# Nanobody variants against a Holdemanella biformis nuclease-domain protein

The target is the Phage-Barnase-EndoU-ColicinE5/D-RelE like nuclease 4 domain-containing protein from Holdemanella biformis.

Target sequence: MYKPNERDKEIFRQRIIKGAQLFDKYLLHKEFIIITIDFEIYKVTFKKKEFLHLTGLTVNVGENLFYDLCKSSKISKNNINNFQRHNKNTLMTKTENINKLIKFIYADASTNLILKDFIMSSAPNRPFPCAIENSKENMVLAFAKTNNLGLKAKSLRKKTNNEIYTSSHLILAIFSKEENDALANSIVYIKNTRNLLECPNINEYVSIKILNKFIELK

Starting nanobody (VHH), numbered sequentially along the chain: EVQLLESGGGEVQPGGSLRLSCAASGFPISLDSTSWYRQAPGKQREWVSEISIAGITFYAESVKGRFTISRDNAKNTLYLQMSSLRAEDTAVYYCAKYSYDEERGDFLHWGQGTLVTVKP

All structures and binding changes described here are computational predictions, not laboratory measurements.

## CDR contacts with target Y26, Y106, K191 and L217

Trial 1 introduces L31M/I56E/D106E and is predicted to destabilize the complex relative to the starting design, which remains the baseline. Before the edits, binder L31 in CDR1 rests against target L217, binder I56 in CDR2 lies on target Y26 and Y106, and binder D106 in CDR3 forms a salt bridge with target K191. The variant cannot be placed reliably, so its contacts are unknown. A carboxylate against two aromatic rings is a plausible liability, although the three edits are not separated.

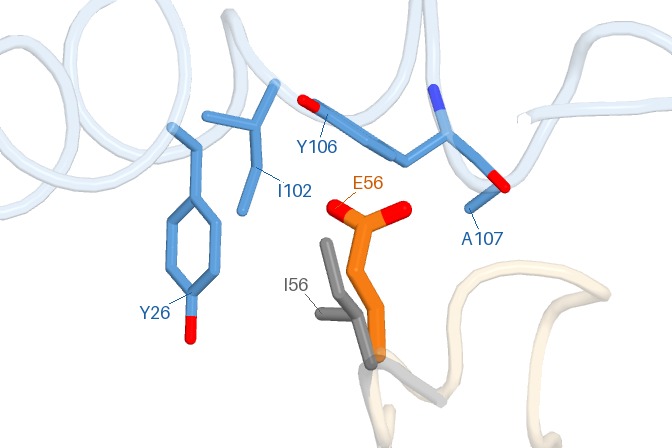
Binder edit I56E near target Y26, I102, Y106 and A107, with the variant laid onto the earlier pose, the old side chain gray, the new one orange and target residues blue. Dashes in these pictures mark polar contacts in a single prediction; the discussion ignores those that don't recur across predictions.

In trial 2, L31M/I56K/D106S is expected to reduce affinity sharply and is not kept. The binding geometry is again uncertain. Lysine brings the opposite charge to the aromatic patch that binder I56 covers, and serine at binder position 106 cannot form the salt bridge to target K191. Both trials fit a preference for a nonpolar residue at position 56, but both also contain L31M.

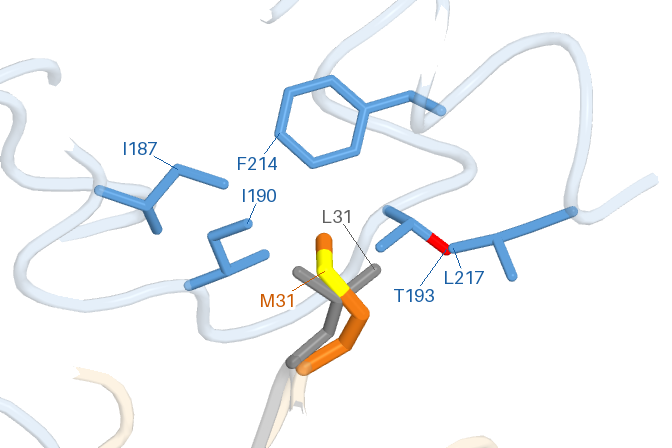
Binder edit L31M, overlaid on the earlier pose, near target I187, I190, T193, F214 and L217.

Trial 3, I53V/Y100W, is computed to be unfavorable, leaving the baseline unchanged. Binder I53 normally sits against target I187, Y189 and I190, a largely hydrophobic stretch of strand, while binder Y100 leans on target K191. Valine may cover less of the strand, and tryptophan may be awkward to accommodate, but there is no dependable pose with which to check either idea.

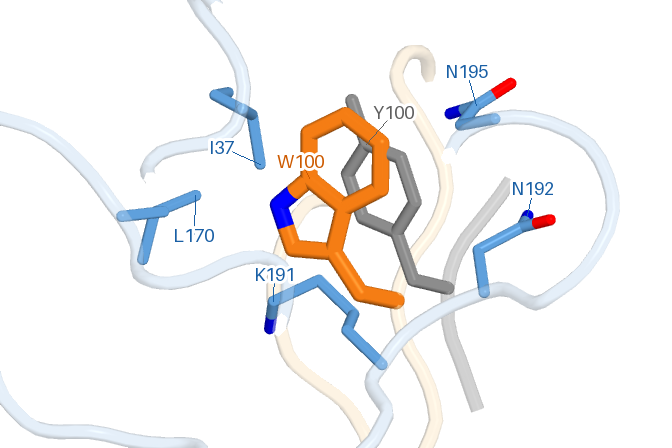
Binder edit Y100W with target I37, L170, K191, N192 and N195.

## CDR2 and CDR3 around target residues 106 to 111

With S52A/L108P in trial 4, the modelled interface improves, and the variant becomes the baseline. Binder residue 52 only grazes target Y106, whether serine or alanine, and binder residue 108 has no persistent contact in either form. Binder Y98 loses its contact with target S110. These contacts do not explain the gain, which might instead reflect a change in loop conformation.

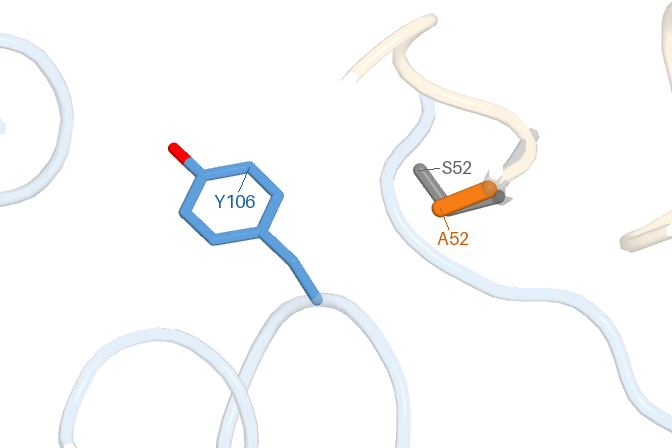
Binder edit S52A beside target Y106.

Trial 5 adds I53F/A54S/D106L, which is predicted to boost binding substantially, and all three edits are carried forward. The nanobody shifts on the target. Binder F53 keeps contact with target V188 and Y189 but exchanges I187 and I190 for Y106, A107 and A109. Binder S54 lies against target Y106, as alanine did, and adds a hydrogen bond to its backbone. Binder L106 gives up the salt bridge and settles against target T111, S135 and K136.

Elsewhere, binder D32 gains a hydrogen bond to target S110, binder S33 gains one to the backbone of target A107, and binder E50 forms a salt bridge with target K103. Binder L31 leaves target L217, and binder Y100 leaves target I37 and K191. The new packing and polar bonds probably outweigh these losses, though no single edit can be credited.

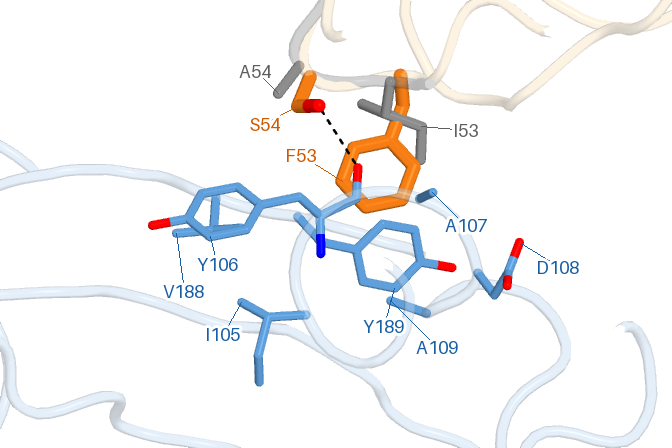
Binder edits I53F/A54S near target Y106, A107, A109, V188 and Y189, with the old binder laid onto the new pose.

The modelled interface deteriorates markedly with F53R/S54P/L106P in trial 6, so the trial 5 design stays the baseline. Binder R53 contacts target I187 and V188 and hydrogen-bonds to the I187 backbone, but lacks the phenyl ring's contacts with target Y106, A107, A109 and Y189. Binder P54 still touches target Y106, without the hydrogen bond, and binder P106 keeps leucine's partners. Binder D32 trades its bond to target S110 for contact with Y189. Lost aromatic packing and hydrogen bonds are likely costs, which new contacts from binder S33 and Y98 apparently do not offset.

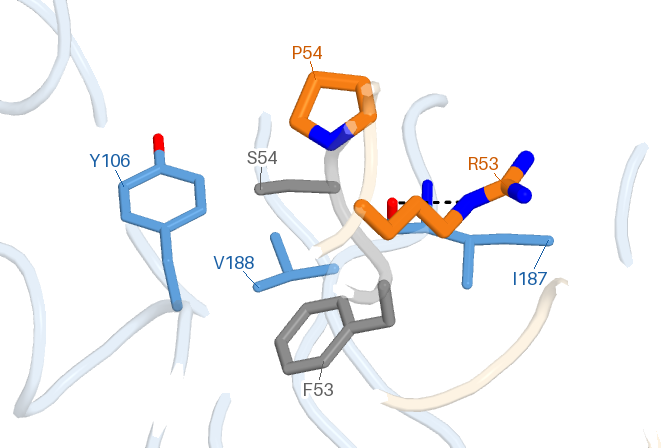
Binder edits F53R/S54P near target Y106, I187 and V188, with the old binder laid onto the new pose.

Trial 7, F53I/I56L/L106P, is predicted to destabilize the complex severely and is discarded. It alters three packing sites together: binder F53 between target Y106 and Y189, binder I56 on target Y26, I102 and Y106, and binder L106 on target T111, S135 and K136. All the replacements are nonpolar, which suggests that hydrophobicity alone is insufficient in this background. The variant's placement is too uncertain to show what changes.

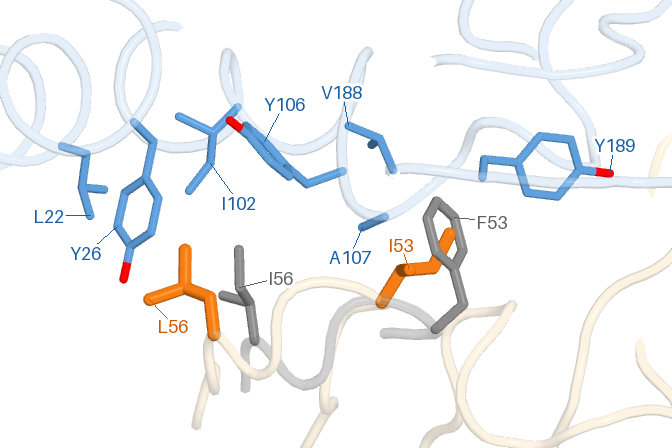
Binder edits F53I/I56L among target L22, Y26, I102, Y106, V188 and Y189.

For trial 8, S54A/L106P is expected to reduce affinity greatly, and the baseline holds. Without the hydroxyl, binder residue 54 loses its bond to the target Y106 backbone and merely brushes target V188. Binder P106 retains target T111 and S135 but not K136, and binder I56 loses contact with target I102. The missing hydrogen bond is a reasonable explanation, although proline may contribute.

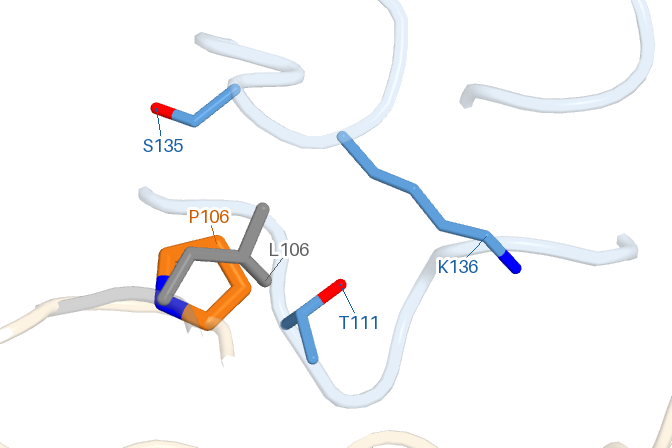
Binder edit L106P with target T111, S135 and K136.

Trial 9 combines F53I/L106P and is computed to be strongly unfavorable, so the baseline is unchanged. No trustworthy pose emerges. Comparison with trial 7 shows that a large predicted loss occurs even without I56L. In this background, the pair may disturb the fit that binder F53 and L106 provide around target A107 and T111, respectively.

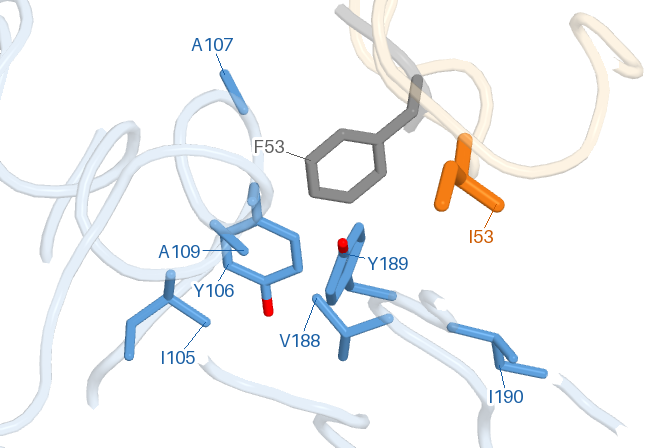
Binder edit F53I with target Y106, A107, A109, V188, Y189 and I190.

## Aromatic and small side chains around target I102, A107 and T111

In trial 10, L31Y/F58Y/Y100T is predicted to diminish binding considerably and is not retained. In the baseline, binder L31 only skims target Y189, binder F58 lies across target I102, K103 and A107, and binder Y100 contacts target T111, L113 and L170. A hydroxyl added at position 58 may be hard to bury, and threonine at position 100 has far less reach than tyrosine. Both explanations are tentative because the variant's orientation is unresolved.

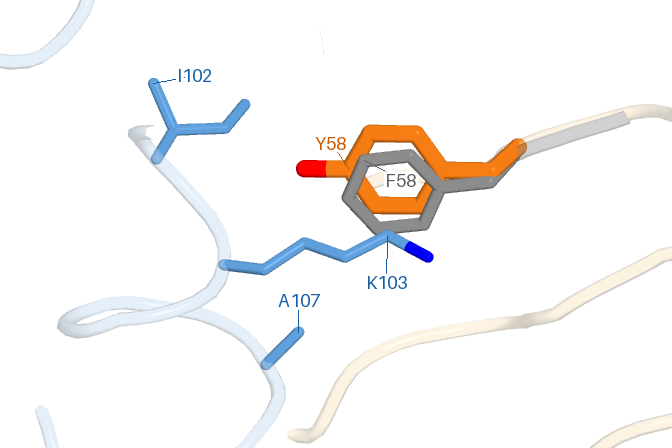
Binder edit F58Y, overlaid on the earlier pose, with target I102, K103 and A107.

Trial 11 applies S33L/Y98F/S99F, and the modelled interface deteriorates steeply, so these edits are dropped. Beforehand, binder S33 hydrogen-bonds to the backbone of target A107, binder Y98 rests on target K136, and binder S99 makes marginal contact with target T111. Replacing two serines with bulky nonpolar residues could crowd this surface and remove the hydrogen bond. The new contacts cannot be assigned with confidence.

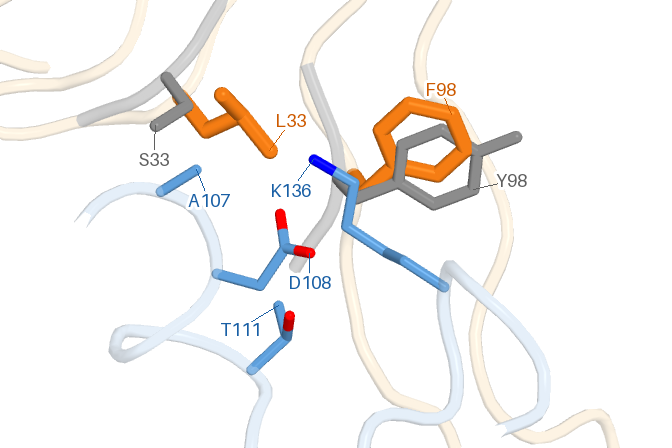
Binder edits S33L/Y98F, overlaid on the earlier pose, with target A107, D108, T111 and K136.

A52I/F58W/Y100F, in trial 12, is computed to be highly unfavorable and does not replace the baseline. Binder A52 and F58 both touch target A107, so enlarging them together may prevent close approach to the end of that helix. Binder residue 100 also loses its hydroxyl. Without a reliable pose, crowding remains an inference.

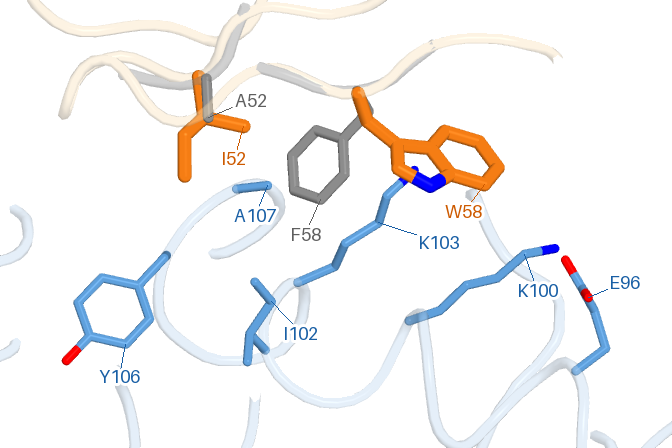
Binder edits A52I/F58W, overlaid on the earlier pose, near target I102, K103, Y106 and A107.

## The CDR loops at the target helix end and neighboring strand

Trial 13, F53I/S54A, is expected to reduce affinity by a wide margin and is set aside. It restores two starting residues while keeping binder L106. Binder I53 forms a main-chain hydrogen bond with the backbone of target Y106, but of phenylalanine's packing partners it keeps only target Y189. Binder A54 loses the serine's hydrogen bond and scarcely reaches target Y106, and binder F58 loses target A107. The predicted gain in trial 5 therefore appears to depend on at least one of its CDR2 edits.

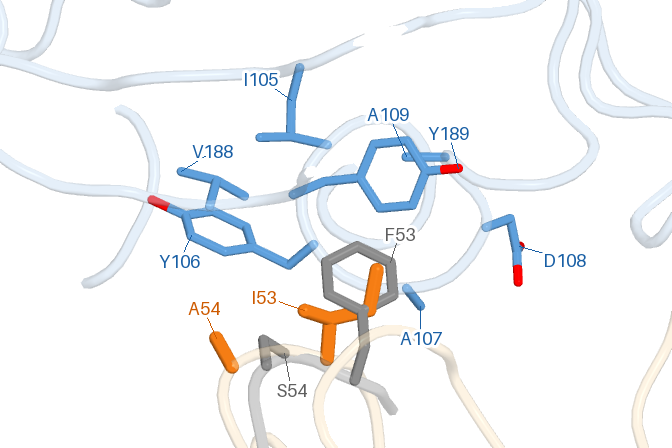
Binder edits F53I/S54A with target Y106, A107, A109, V188 and Y189.

In trial 14, A52M/I56M is predicted to destabilize the complex greatly, and the baseline stands. Methionine may be too long for the space between binder residue 52 and target A107, consistent with the isoleucine variant in trial 12. At binder position 56, a flexible chain may fit target Y26, I102 and Y106 less snugly than branched isoleucine. The prediction offers no well-defined arrangement to distinguish these effects.

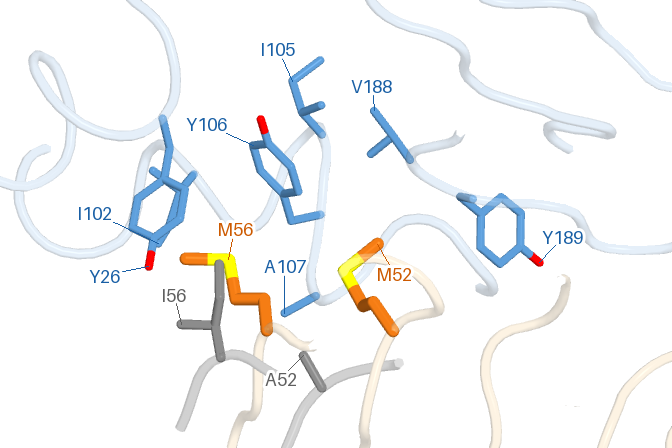
Binder edits A52M/I56M among target Y26, I102, Y106, A107, V188 and Y189.

Trial 15 introduces S54T/F58L, is predicted to diminish binding sharply, and is not carried forward. Threonine keeps a hydroxyl, but its extra methyl group may hinder the bond that binder S54 makes to the target Y106 backbone. Leucine lacks the flat ring that binder F58 presents to target I102, K103 and A107. How this variant sits on the target is uncertain.

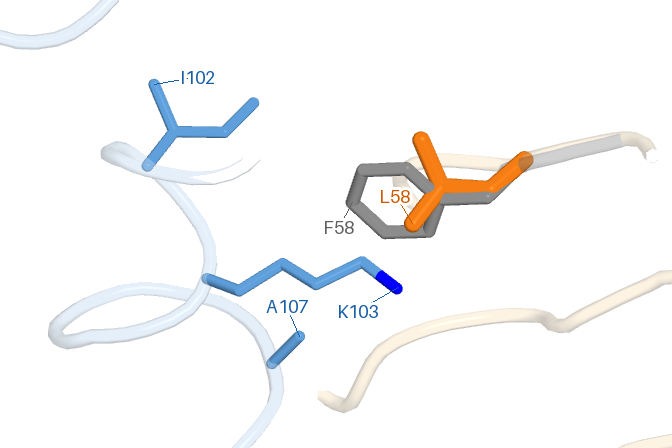
Binder edit F58L, overlaid on the earlier pose, with target I102, K103 and A107.

Trial 16, D32S/F53I/L106P, is expected to enhance affinity and becomes the baseline. The nanobody repositions. Binder S32 has no lasting target contact, whereas aspartate hydrogen-bonded to target S110. Binder I53 returns to target I187, Y189 and I190, and binder P106 meets target S110, T111 and L170, leaving S135 and K136. Binder L31 regains target L217. Binder S33 exchanges its bond to target A107 for contact with D108. Binder E50 now touches target A107, losing both its salt bridge to target K103 and a like-charge approach to target D108.

This variant differs from that of trial 9 only by D32S, so that edit turns a large predicted loss into a gain when binder I53 and P106 are present. Because serine has no steady partner, the likely benefit is that removing aspartate permits a pose suited to those two residues. D32S is not tested on its own.

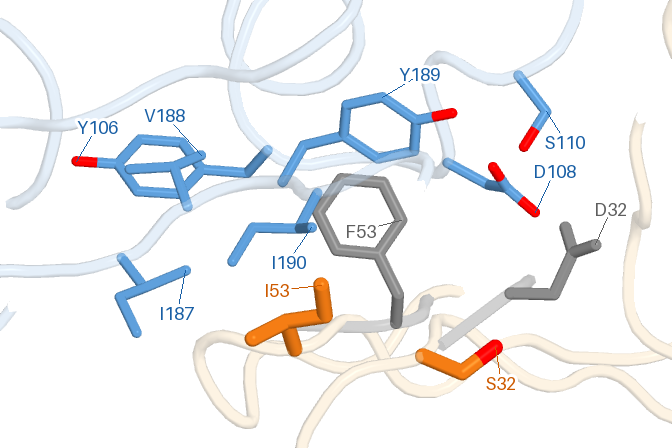
Binder edits D32S/F53I with target Y106, D108, S110, I187, Y189 and I190.

## The whole interface

The trial 16 design is the best overall and is predicted to bind far better than the start, from which it differs by D32S/S52A/A54S/D106P/L108P. Its interface is modelled with confidence.

Final sequence: EVQLLESGGGEVQPGGSLRLSCAASGFPISLSSTSWYRQAPGKQREWVSEIAISGITFYAESVKGRFTISRDNAKNTLYLQMSSLRAEDTAVYYCAKYSYDEERGPFPHWGQGTLVTVKP

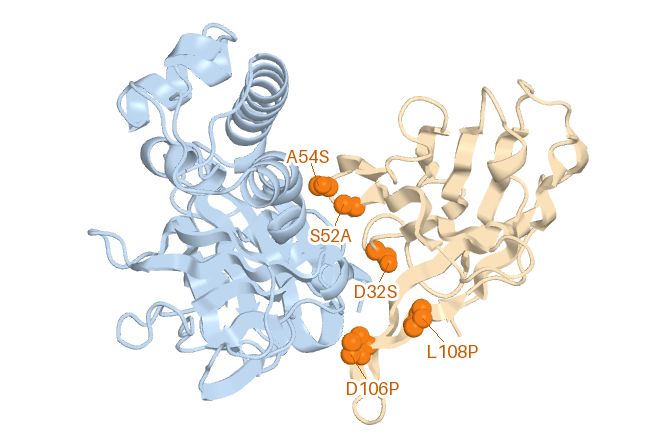
The whole final complex, with the target pale blue, the binder pale orange and side chains that differ from the start shown as orange spheres.

The predictions favor a largely hydrophobic CDR2 spanning the target's helix end and neighboring strand. Binder I53 covers target I187, Y189 and I190, binder I56 covers target Y26 and Y106, and binder F58 covers target I102, K103, Y106 and A107. Small residues are favored between them, with alanine at 52 and serine at 54, although S54 rests on target Y106 without its earlier hydrogen bond. Binder E50 supplies a hydrogen bond to the backbone of target D108.

On the flanks, the favored design places binder L31 on target L217 and a small S33 against target D108. In CDR3, aromatic binder Y98 meets target S110, T111 and K136, and binder Y100 meets target L170 and K191. A nonpolar residue at binder position 106 sits on target T111, and the starting salt bridge to target K191 is dispensable. Binder framework K64 lies near target K18, a possible repulsion that no trial examines.

Variants with a charge at binder position 53 or 56, added bulk at 33 or 52, or a replacement for S54, F58 or Y100 are all computed to be unfavorable, though always alongside other edits. The predictions also favor choosing binder positions 32, 53 and 106 together: F53 and L106 suit the pose seen with D32, whereas the I53 and P106 pair is favored with S32 and disfavored with D32.